Biochemist: The target is a haloacid dehalogenase-like family hydrolase from Pseudomonas amygdali: MSIKNAVRGSVRMSHVQAVIFDAFGTIIRIENARHPFRQLLKLGIAQGRRPRSDDASALMSHPWSLAQAADHFGIDVPPTELARIESELDAELAGVQPFTDALSCIEALQARGLKVAVCSNLARPYGAAVKRIFPGLESYGFSYEIGTLKPDRRISTMQC

The starting design is a 64-residue minibinder: MSLEIRLREFPTFPSERGRTKVAVLRTSDGDYIVVIFNADDFDDEFFRRFLFKLLNEPVEFKII

The predicted pose of the binder on its target:
């Protein structure tokens, strides 16, 4: 049965248990993108590492720092280059901003007693930024934590 | 469990970005979970894993 149009029924707020938001692009944005993990992967390419189709997925399913990601990818990063890319990450994180209507919406939902959570596919450093800007949520479902705690049986079977 | 419902009572909806979508899931208790996300950034596979962890049961849903 096709569900191309909006469902006609209504849900009263008294029956809503929780509201879950995606993070980047929905409640939060990056004002000045620097792409620090892309810069790291470019260093790997310059050293002869062949990019893999799952590089981005790996970064978002493990709780890696930049240095840990470099180590796991086998990328030899001189200390001065690592410091430079870490500075780019810090600058990007400093430019993370909430959407104003998301702040208002979440405040209103919590004032009504609804549980509010975030569910986001992201690398570890960005999770701290989300918590800094939207503290006090009921739950934070970050891919780098969920993928690290233990694979669900469904995760292993669904990677094809 | 697969359900799509438009909520008319949300105070302010991030839908002003033009690409925000809403999915509504009904729990086994008969309550609802509302999911608000940007279609450009949505990862269906990861979201299913999060919902499975949260609800302790498999979830099917559709984006409207």
């Amino acid at each position: 049965m096709s569900i191309k149009n909006a469902v006609r029924g209504s849900v009263r707020m008294s029956h809503v248990q929780a509201v879950i938001f995606d993070a980047f692009g929905t409640i939060i944005r990056i004002e000045n993108a620097r792409h620090p993990f892309r810069q790291l992967l470019k260093l790997g390419i310059a050293q002869g590492r062949r990019p893999r189709s799952d590089d981005a997925s790996a970064l978002m399913s493990h709780p890696w720092s930049l240095a840990q990601a470099a180590d796991h990818f086998g990328i030899d990063v001189p200390p001065t280059e690592l410091a430079r890319i870490e500075s780019e990450l810090d600058a990007e994180l400093a430019g993370v901003q909430p959407f104003t209507d998301a702040l208002s919406c979440i405040e209103a939902l919590q004032a009504r007693g609804l549980k509010v959570a975030v569910c986001s596919n992201l690398a570890r450093p960005y999770g701290a930024a989300v918590k800094r800007i939207f503290p006090g949520l009921e739950s934070y479902g970050f891919s780098y934590e969920i993928g690290t705690l233990k694979p669900d049986r469904r995760i292993s079977t669904m990677q094809c | 469990m697969s359900l799509e419902i438009r909520l008319r009572e949300f105070p302010t909806f991030p839908s002003e970005r033009g690409r925000t979508k809403v999915a509504v899931l009904r729990t086994s208790d008969g309550d609802y979970i509302v999911v608000i996300f940007n279609a450009d950034d949505f990862d269906d596979e990861f979201f299913r894993r999060f919902l499975f962890k949260l609800l302790n049961e498999p979830v099917e849903f559709k984006i409207i």

What does the site look like?

Structural biologist: The binder's second strand pairs with the target through backbone hydrogen bonds, from binder Y32, V34 and I36 to the target stretch between H15 and D22. On the binder's second helix, F46, F47 and F50 cover a patch including target I20, C119 and I146. Its first helix rests against target V11, and binder R17 forms a salt bridge with target D101. All structures and binding effects here are computed, and would need confirming by experiment.

Biochemist: Do the binder changes F13Y and K62N together leave binding intact?

Structural biologist: Yes, predicted binding is essentially untouched. Both sit in loops, where F13 grazes target D101 and K62 has no lasting partner. The mutant cannot be placed reliably, so its new contacts are uncertain.

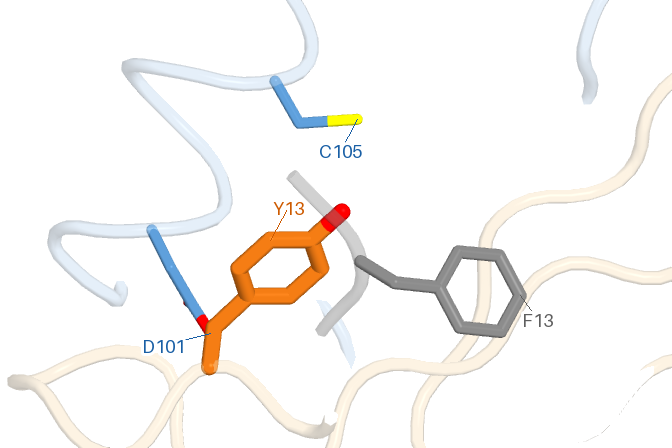
F13Y overlaid on the earlier pose near target D101 and C105, with the old side chain gray, the new one orange and target residues blue. These views use one predicted model apiece and draw its polar contacts as dashes; the text counts only contacts that most of the models share.

Biochemist: Does the F13W mutant bind less well than the running best?

Structural biologist: No, it is predicted to bind about as well. The larger ring reaches target F21, T26 and A102, but the added contact brings no clear advantage, and F13 stays.

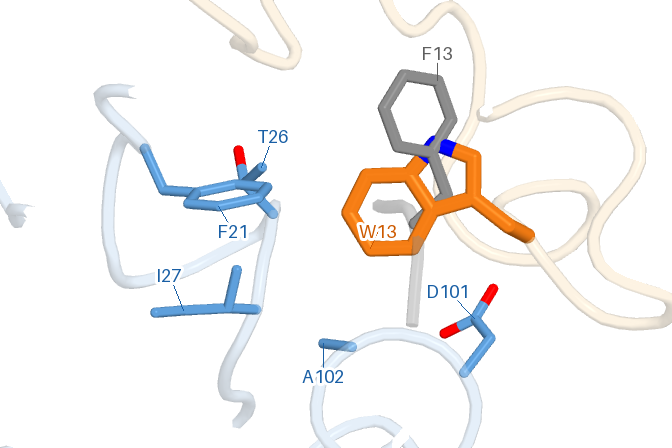
F13W, with the old binder overlaid on the new pose, near target F21, T26, I27, D101 and A102.

Biochemist: Is F46Q deleterious to binding?

Structural biologist: No, it is modelled as neutral. The phenylalanine lies against target C119, S120, N121, F142, S143 and I146, whereas glutamine only brushes target R153. The binder moves, and its F50 leaves target I146. The contacts do not explain why this costs so little. The change is not kept.

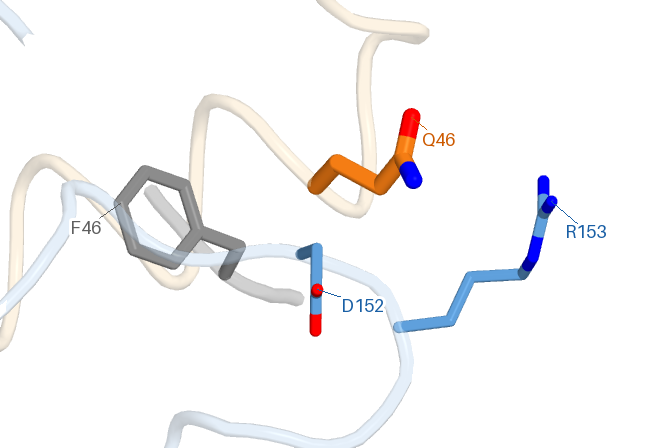
F46Q, with the old binder overlaid on the new pose, near target D152 and R153.

Biochemist: Does R8E weaken the interaction?

Structural biologist: No, the predicted interaction is essentially unaffected. R8, in the first helix, sits near the like charge of target R12, while glutamate finds no regular partner. The binder resettles with its R49 against target I146. Relieving the repulsion apparently gains little, so R8 stays.

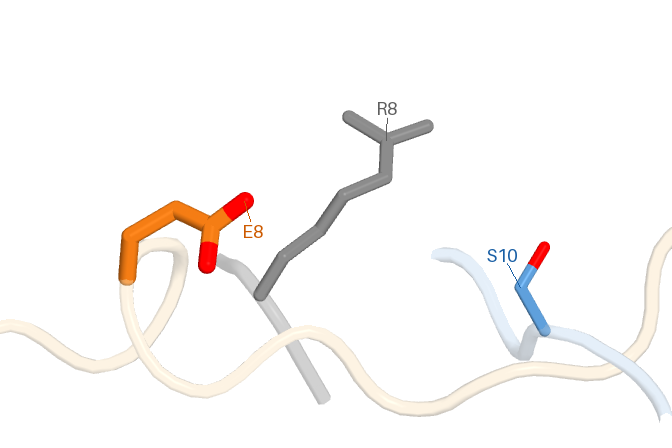
R8E near target S10.

Biochemist: Explain what D43N does to binding.

Structural biologist: It leaves computed binding about the same. The binder moves, but neither side chain at this loop position holds on to the target. We keep D43.

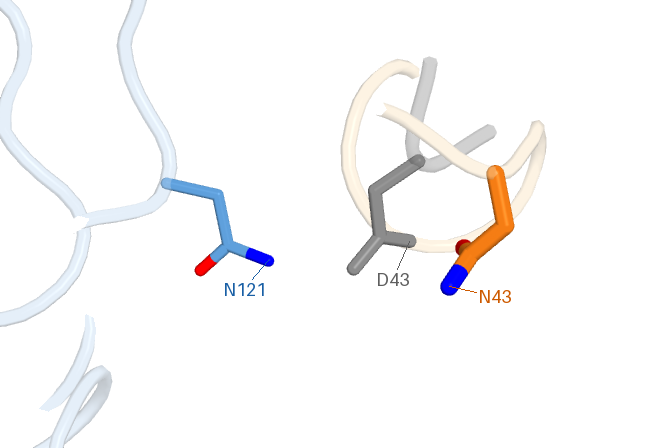
D43N near target N121.

Biochemist: Do F37L and F50H together leave binding intact?

Structural biologist: No, they are predicted to impair it, and are dropped. F37, on the second strand, skims target D22 and T26, while F50 covers target I20, C119, G141 and I146. A polar histidine may suit that greasy patch poorly, but the mutant has no reliable placement, and either change could be responsible.

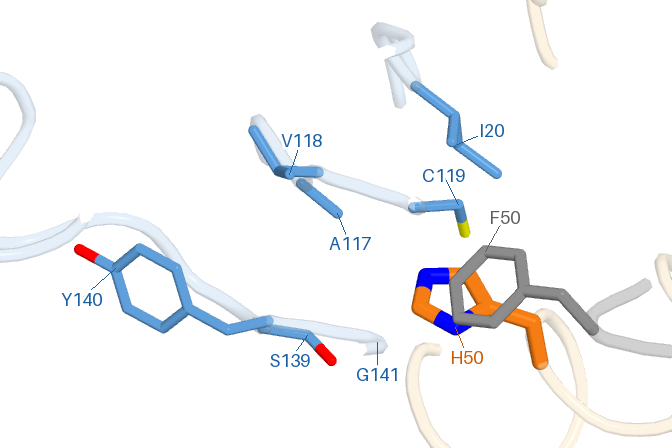
F50H near target I20, A117, V118, C119, S139, Y140 and G141.

Biochemist: Does the mutant with P14H and F52N bind less well than the running best?

Structural biologist: No, about as well in the prediction, though it sits differently. At loop position 14, histidine grazes target D101 as proline does. Position 52, on the second helix, has no stable contact either way. Neither change is kept.

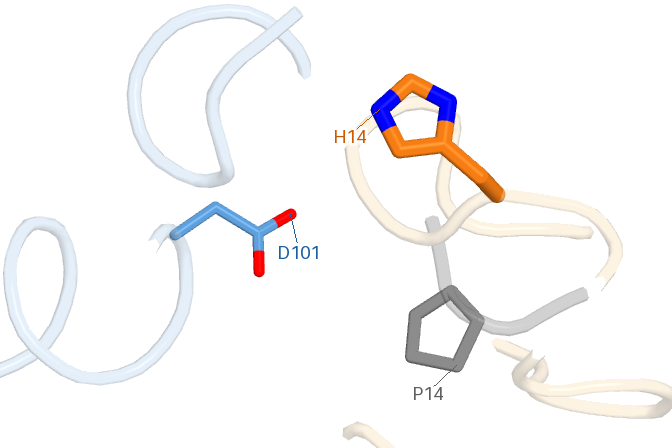
P14H, with the old binder overlaid on the new pose, near target D101.

Biochemist: Is F42N with E45K deleterious?

Structural biologist: No, the pair is computed to be neutral. Loop residue 42 turns a glancing contact with target D22 into a hydrogen bond, while helix residue 45 stays unengaged. Binder F50 loses target I146 as the binder moves, perhaps offsetting any gain. The starting design remains the running best.

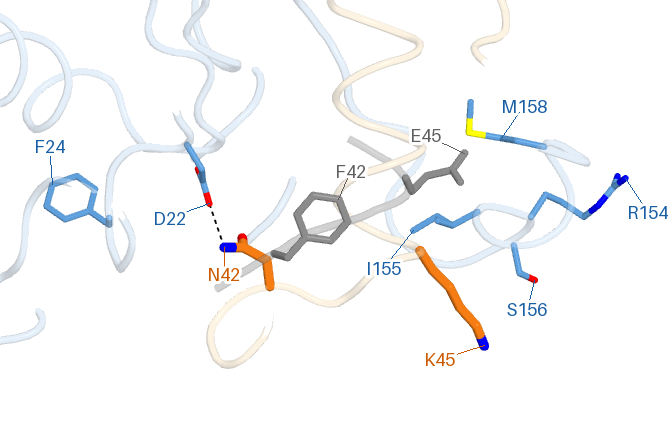
F42N and E45K near target D22, F24, R154, I155, S156 and M158.

Biochemist: Does D44E weaken the interaction?

Structural biologist: No, the predicted interaction tightens, and this mutant becomes the running best. Neither acid at this second-helix position engages the target steadily, but the binder repositions, bringing its R49 and K53 against target L149. Glutamate keeps the charge and is generally more comfortable within a helix, so the benefit may be indirect.

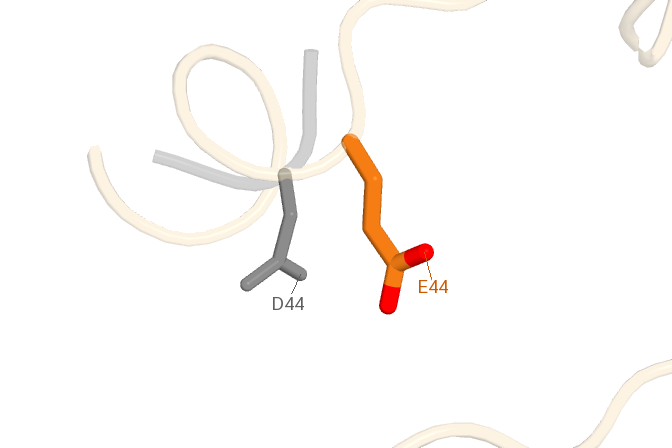
D44E, with no target residue close enough to draw.

Biochemist: Explain what F37S does to binding.

Structural biologist: It impairs predicted binding and is discarded. Serine meets target D22 and hydrogen-bonds to it, where the ring only skims it. However, the binder shifts: despite new contacts with target G9 and I20, its D43 and F46 lose target N121, and its R49 loses target L149. Both mutants lacking F37 fare worse, suggesting that the ring helps support the binder's shape.

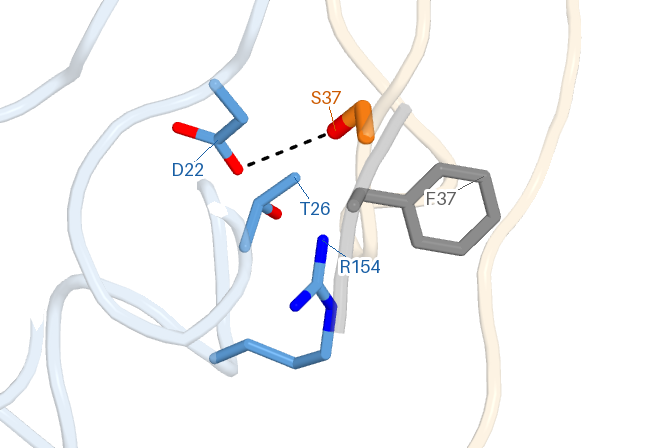
F37S near target D22, T26 and R154.

Biochemist: Does E57D leave binding intact?

Structural biologist: No, it is expected to impair binding, so E57 stays. This loop glutamate rests against target M1, and aspartate loses that contact, although binder F50 gains target I20 in the altered arrangement. With the charge conserved, the shorter reach is a plausible cause.

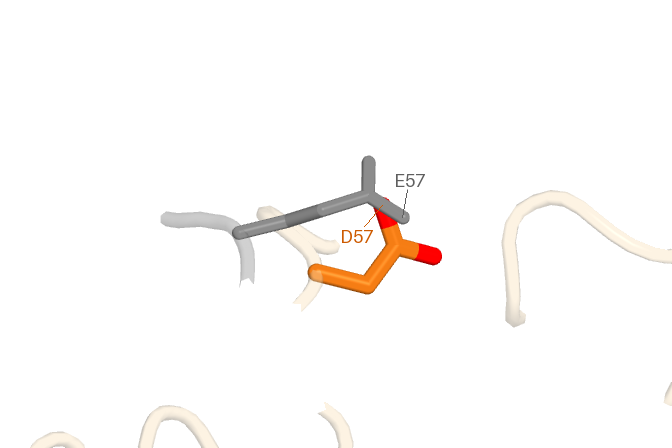
E57D, with the old binder overlaid on the new pose and no target residue close enough to draw.

Biochemist: Does the mutant with L25M and D41K bind less well than the running best?

Structural biologist: No, it is modelled to bind about as well. Position 25, on the first strand, has no consistent partner either way. Loop residue D41 brushes target D22, F24 and G25, and lysine lies more fully against the last two. Binder E9 gains target M13, while binder R49 loses target L149. Neither change goes forward.

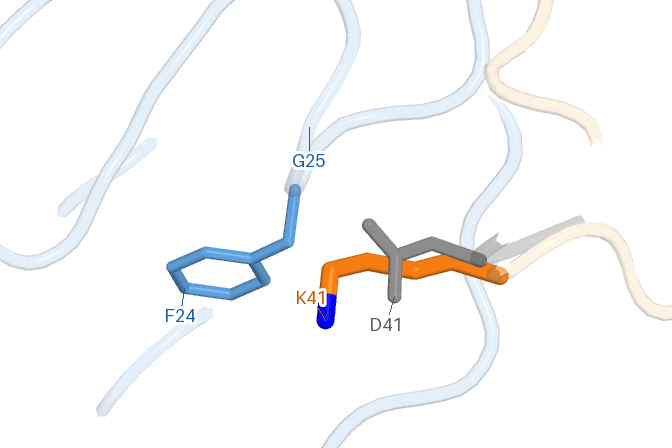
D41K near target F24 and G25.

Biochemist: Is S15T deleterious?

Structural biologist: No, it is predicted to be neutral, and is not kept. This loop residue loses its backbone hydrogen bond to target D101. The binder also slips off target L149 while gaining target C105 and I20, so the exchanges may balance.

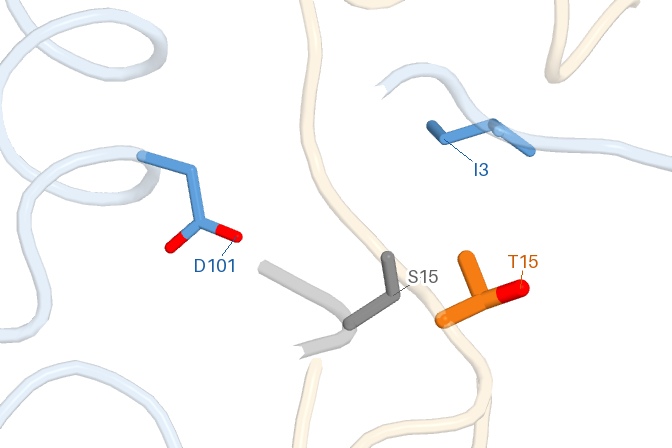
S15T near target I3 and D101.

Biochemist: Do F10L and F47A together weaken the interaction?

Structural biologist: Yes, they weaken the computed interaction, so both rings stay. At loop position 10, leucine keeps target M13 but loses target L109. F47 covers target I20 and C119, whereas alanine scarcely reaches the latter. The binder resettles, gaining some contacts, but its F46 leaves target N121. Less buried hydrophobic surface is a likely cause, though I cannot divide the blame.

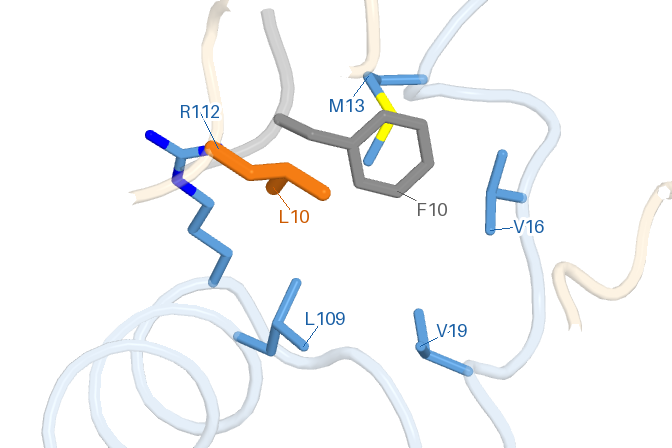
F10L near target M13, V16, V19, L109 and R112.

Biochemist: Explain what D31R and F46L together do to binding.

Structural biologist: They greatly enhance predicted binding, and join D44E in the running best. On the second strand, D31 only grazes target H15 and Q17, while the longer arginine lies against Q17. Leucine keeps the ring's contacts with target C119, S120, N121 and S143 and adds I146. As the binder moves, its T27 hydrogen-bonds to target Q17, its E9 forms a salt bridge with target R112, and its P11 meets target C105. Both sites may fit better, but neither change is tested alone.

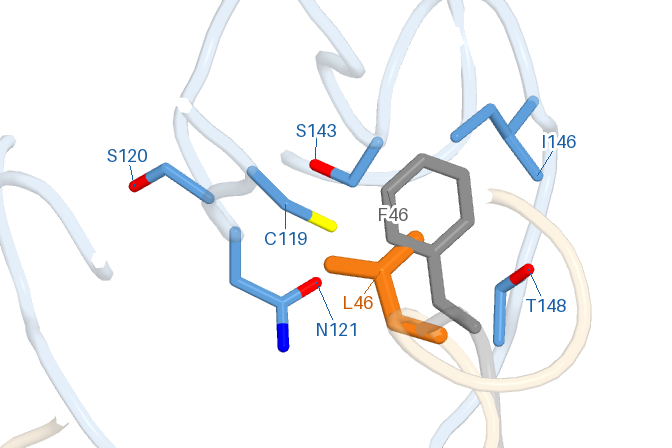
F46L, with the old binder overlaid on the new pose, near target C119, S120, N121, S143, I146 and T148.

Biochemist: Does E9R leave binding intact?

Structural biologist: Yes, and it improves predicted binding, so it is carried forward. This first-helix residue gives up the salt bridge with target R112, and arginine merely brushes target A56. In the new arrangement, binder F10 trades target L109 for L41 and D55, binder L3 meets target P51, and binder P11 leaves target C105. Binder D41 also escapes the like charge of target D22. The gain probably comes from this rearrangement more than from arginine's own contact.

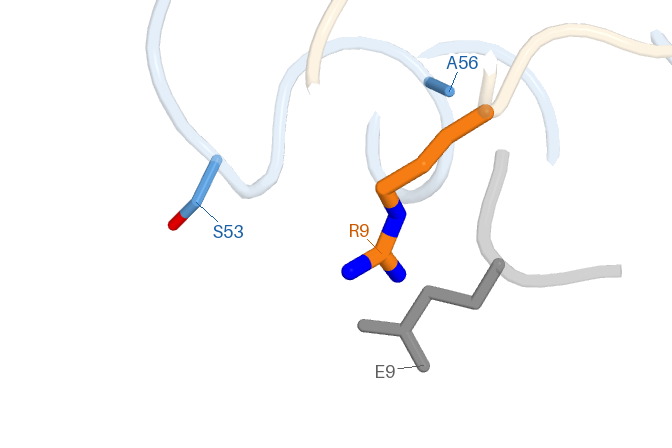
E9R, with the old binder overlaid on the new pose, near target S53 and A56.

Biochemist: Does the V22R mutant bind less well than the running best?

Structural biologist: Yes, less well by prediction, and it is set aside. V22, on the first strand, nestles against target A6, while arginine finds no stable partner. Binder L3 and F10 lose target P51, L41 and D55, and binder D41 again approaches target D22. A long, charged side chain seems ill suited to this small nonpolar contact.

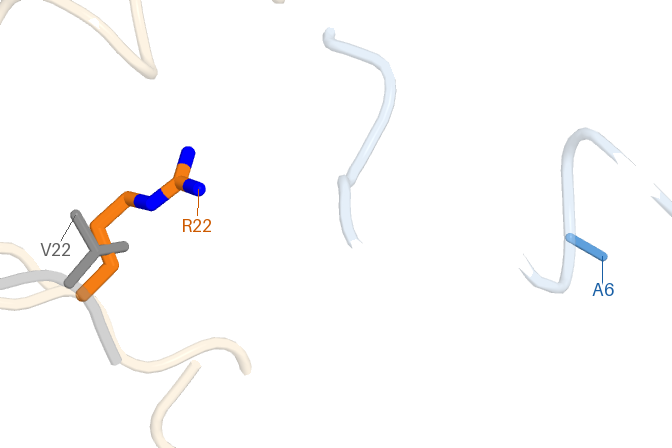
V22R near target A6.

Biochemist: Is V22R combined with K53R deleterious?

Structural biologist: Yes, it is modelled as deleterious, and is not kept. Target A6, P51, L41 and D55 lose the same binder partners, despite new contacts at target S10, M13 and C105. On the second helix, K53 has no steady partner in the running best, and arginine only skims target E145, I146 and L149.

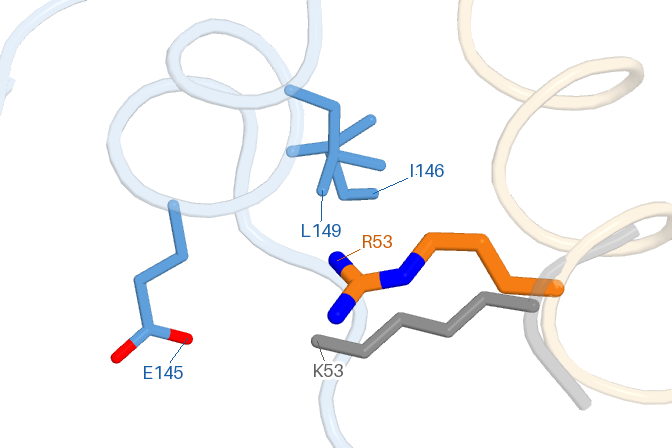
K53R near target E145, I146 and L149.

Biochemist: Does K53R alone weaken the interaction?

Structural biologist: No, the predicted interaction is essentially unaffected, and K53 stays. Arginine retains the charge and adds only glancing contacts with target Y140, G141, I146 and L149. That points to V22R as the damaging member of the pair.

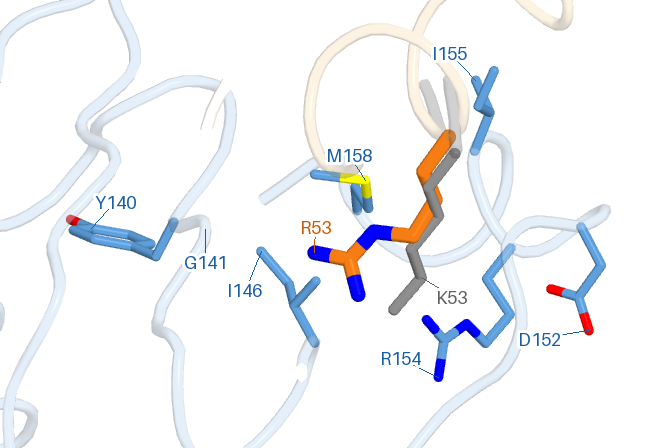
K53R near target Y140, G141, I146, D152, R154, I155 and M158.

Biochemist: Which design is best overall?

Structural biologist: The one carrying E9R, D31R, D44E and F46L: MSLEIRLRRFPTFPSERGRTKVAVLRTSDGRYIVVIFNADDFDEELFRRFLFKLLNEPVEFKII

It is predicted to bind far better than the starting design, and its interface is modelled with confidence.

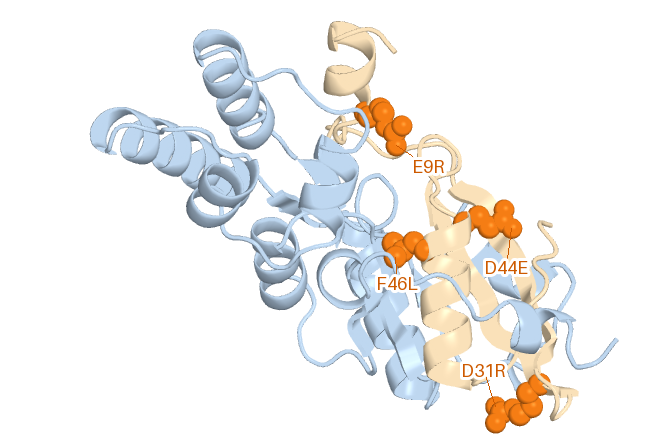
The whole final complex, with the target pale blue, the binder pale orange and the side chains that differ from the start as orange spheres.

Biochemist: What does this target want from a binder?

Structural biologist: The predictions favor a paired strand with hydrophobic packing around it. Binder Y32, V34 and I36 supply backbone hydrogen bonds along target H15 to D22, with aromatic or branched side chains covering nearby nonpolar residues. Binder L46, F47 and F50 cover the patch around target I20, C119 and I146. Leucine at 46 is favored together with arginine at 31, though glutamine at 46 is tolerated in the starting design.

Elsewhere, binder F10 sits among target F37, L41 and L59, in the arrangement favored with arginine at binder position 9. Polar links join binder R17 to target D101, binder T27 to target Q17, and binder N38 to target D22 and T26. The predictions also favor phenylalanine at binder position 37, a small nonpolar residue at 22, and glutamate over aspartate at 44 and 57.

They argue against arginine at 22, serine at 37, and replacing the rings at 10 and 47, or 37 and 50, together. An extra hydrogen bond or salt bridge is no guarantee of better predicted binding, which seems to depend more on how the whole binder settles against the target.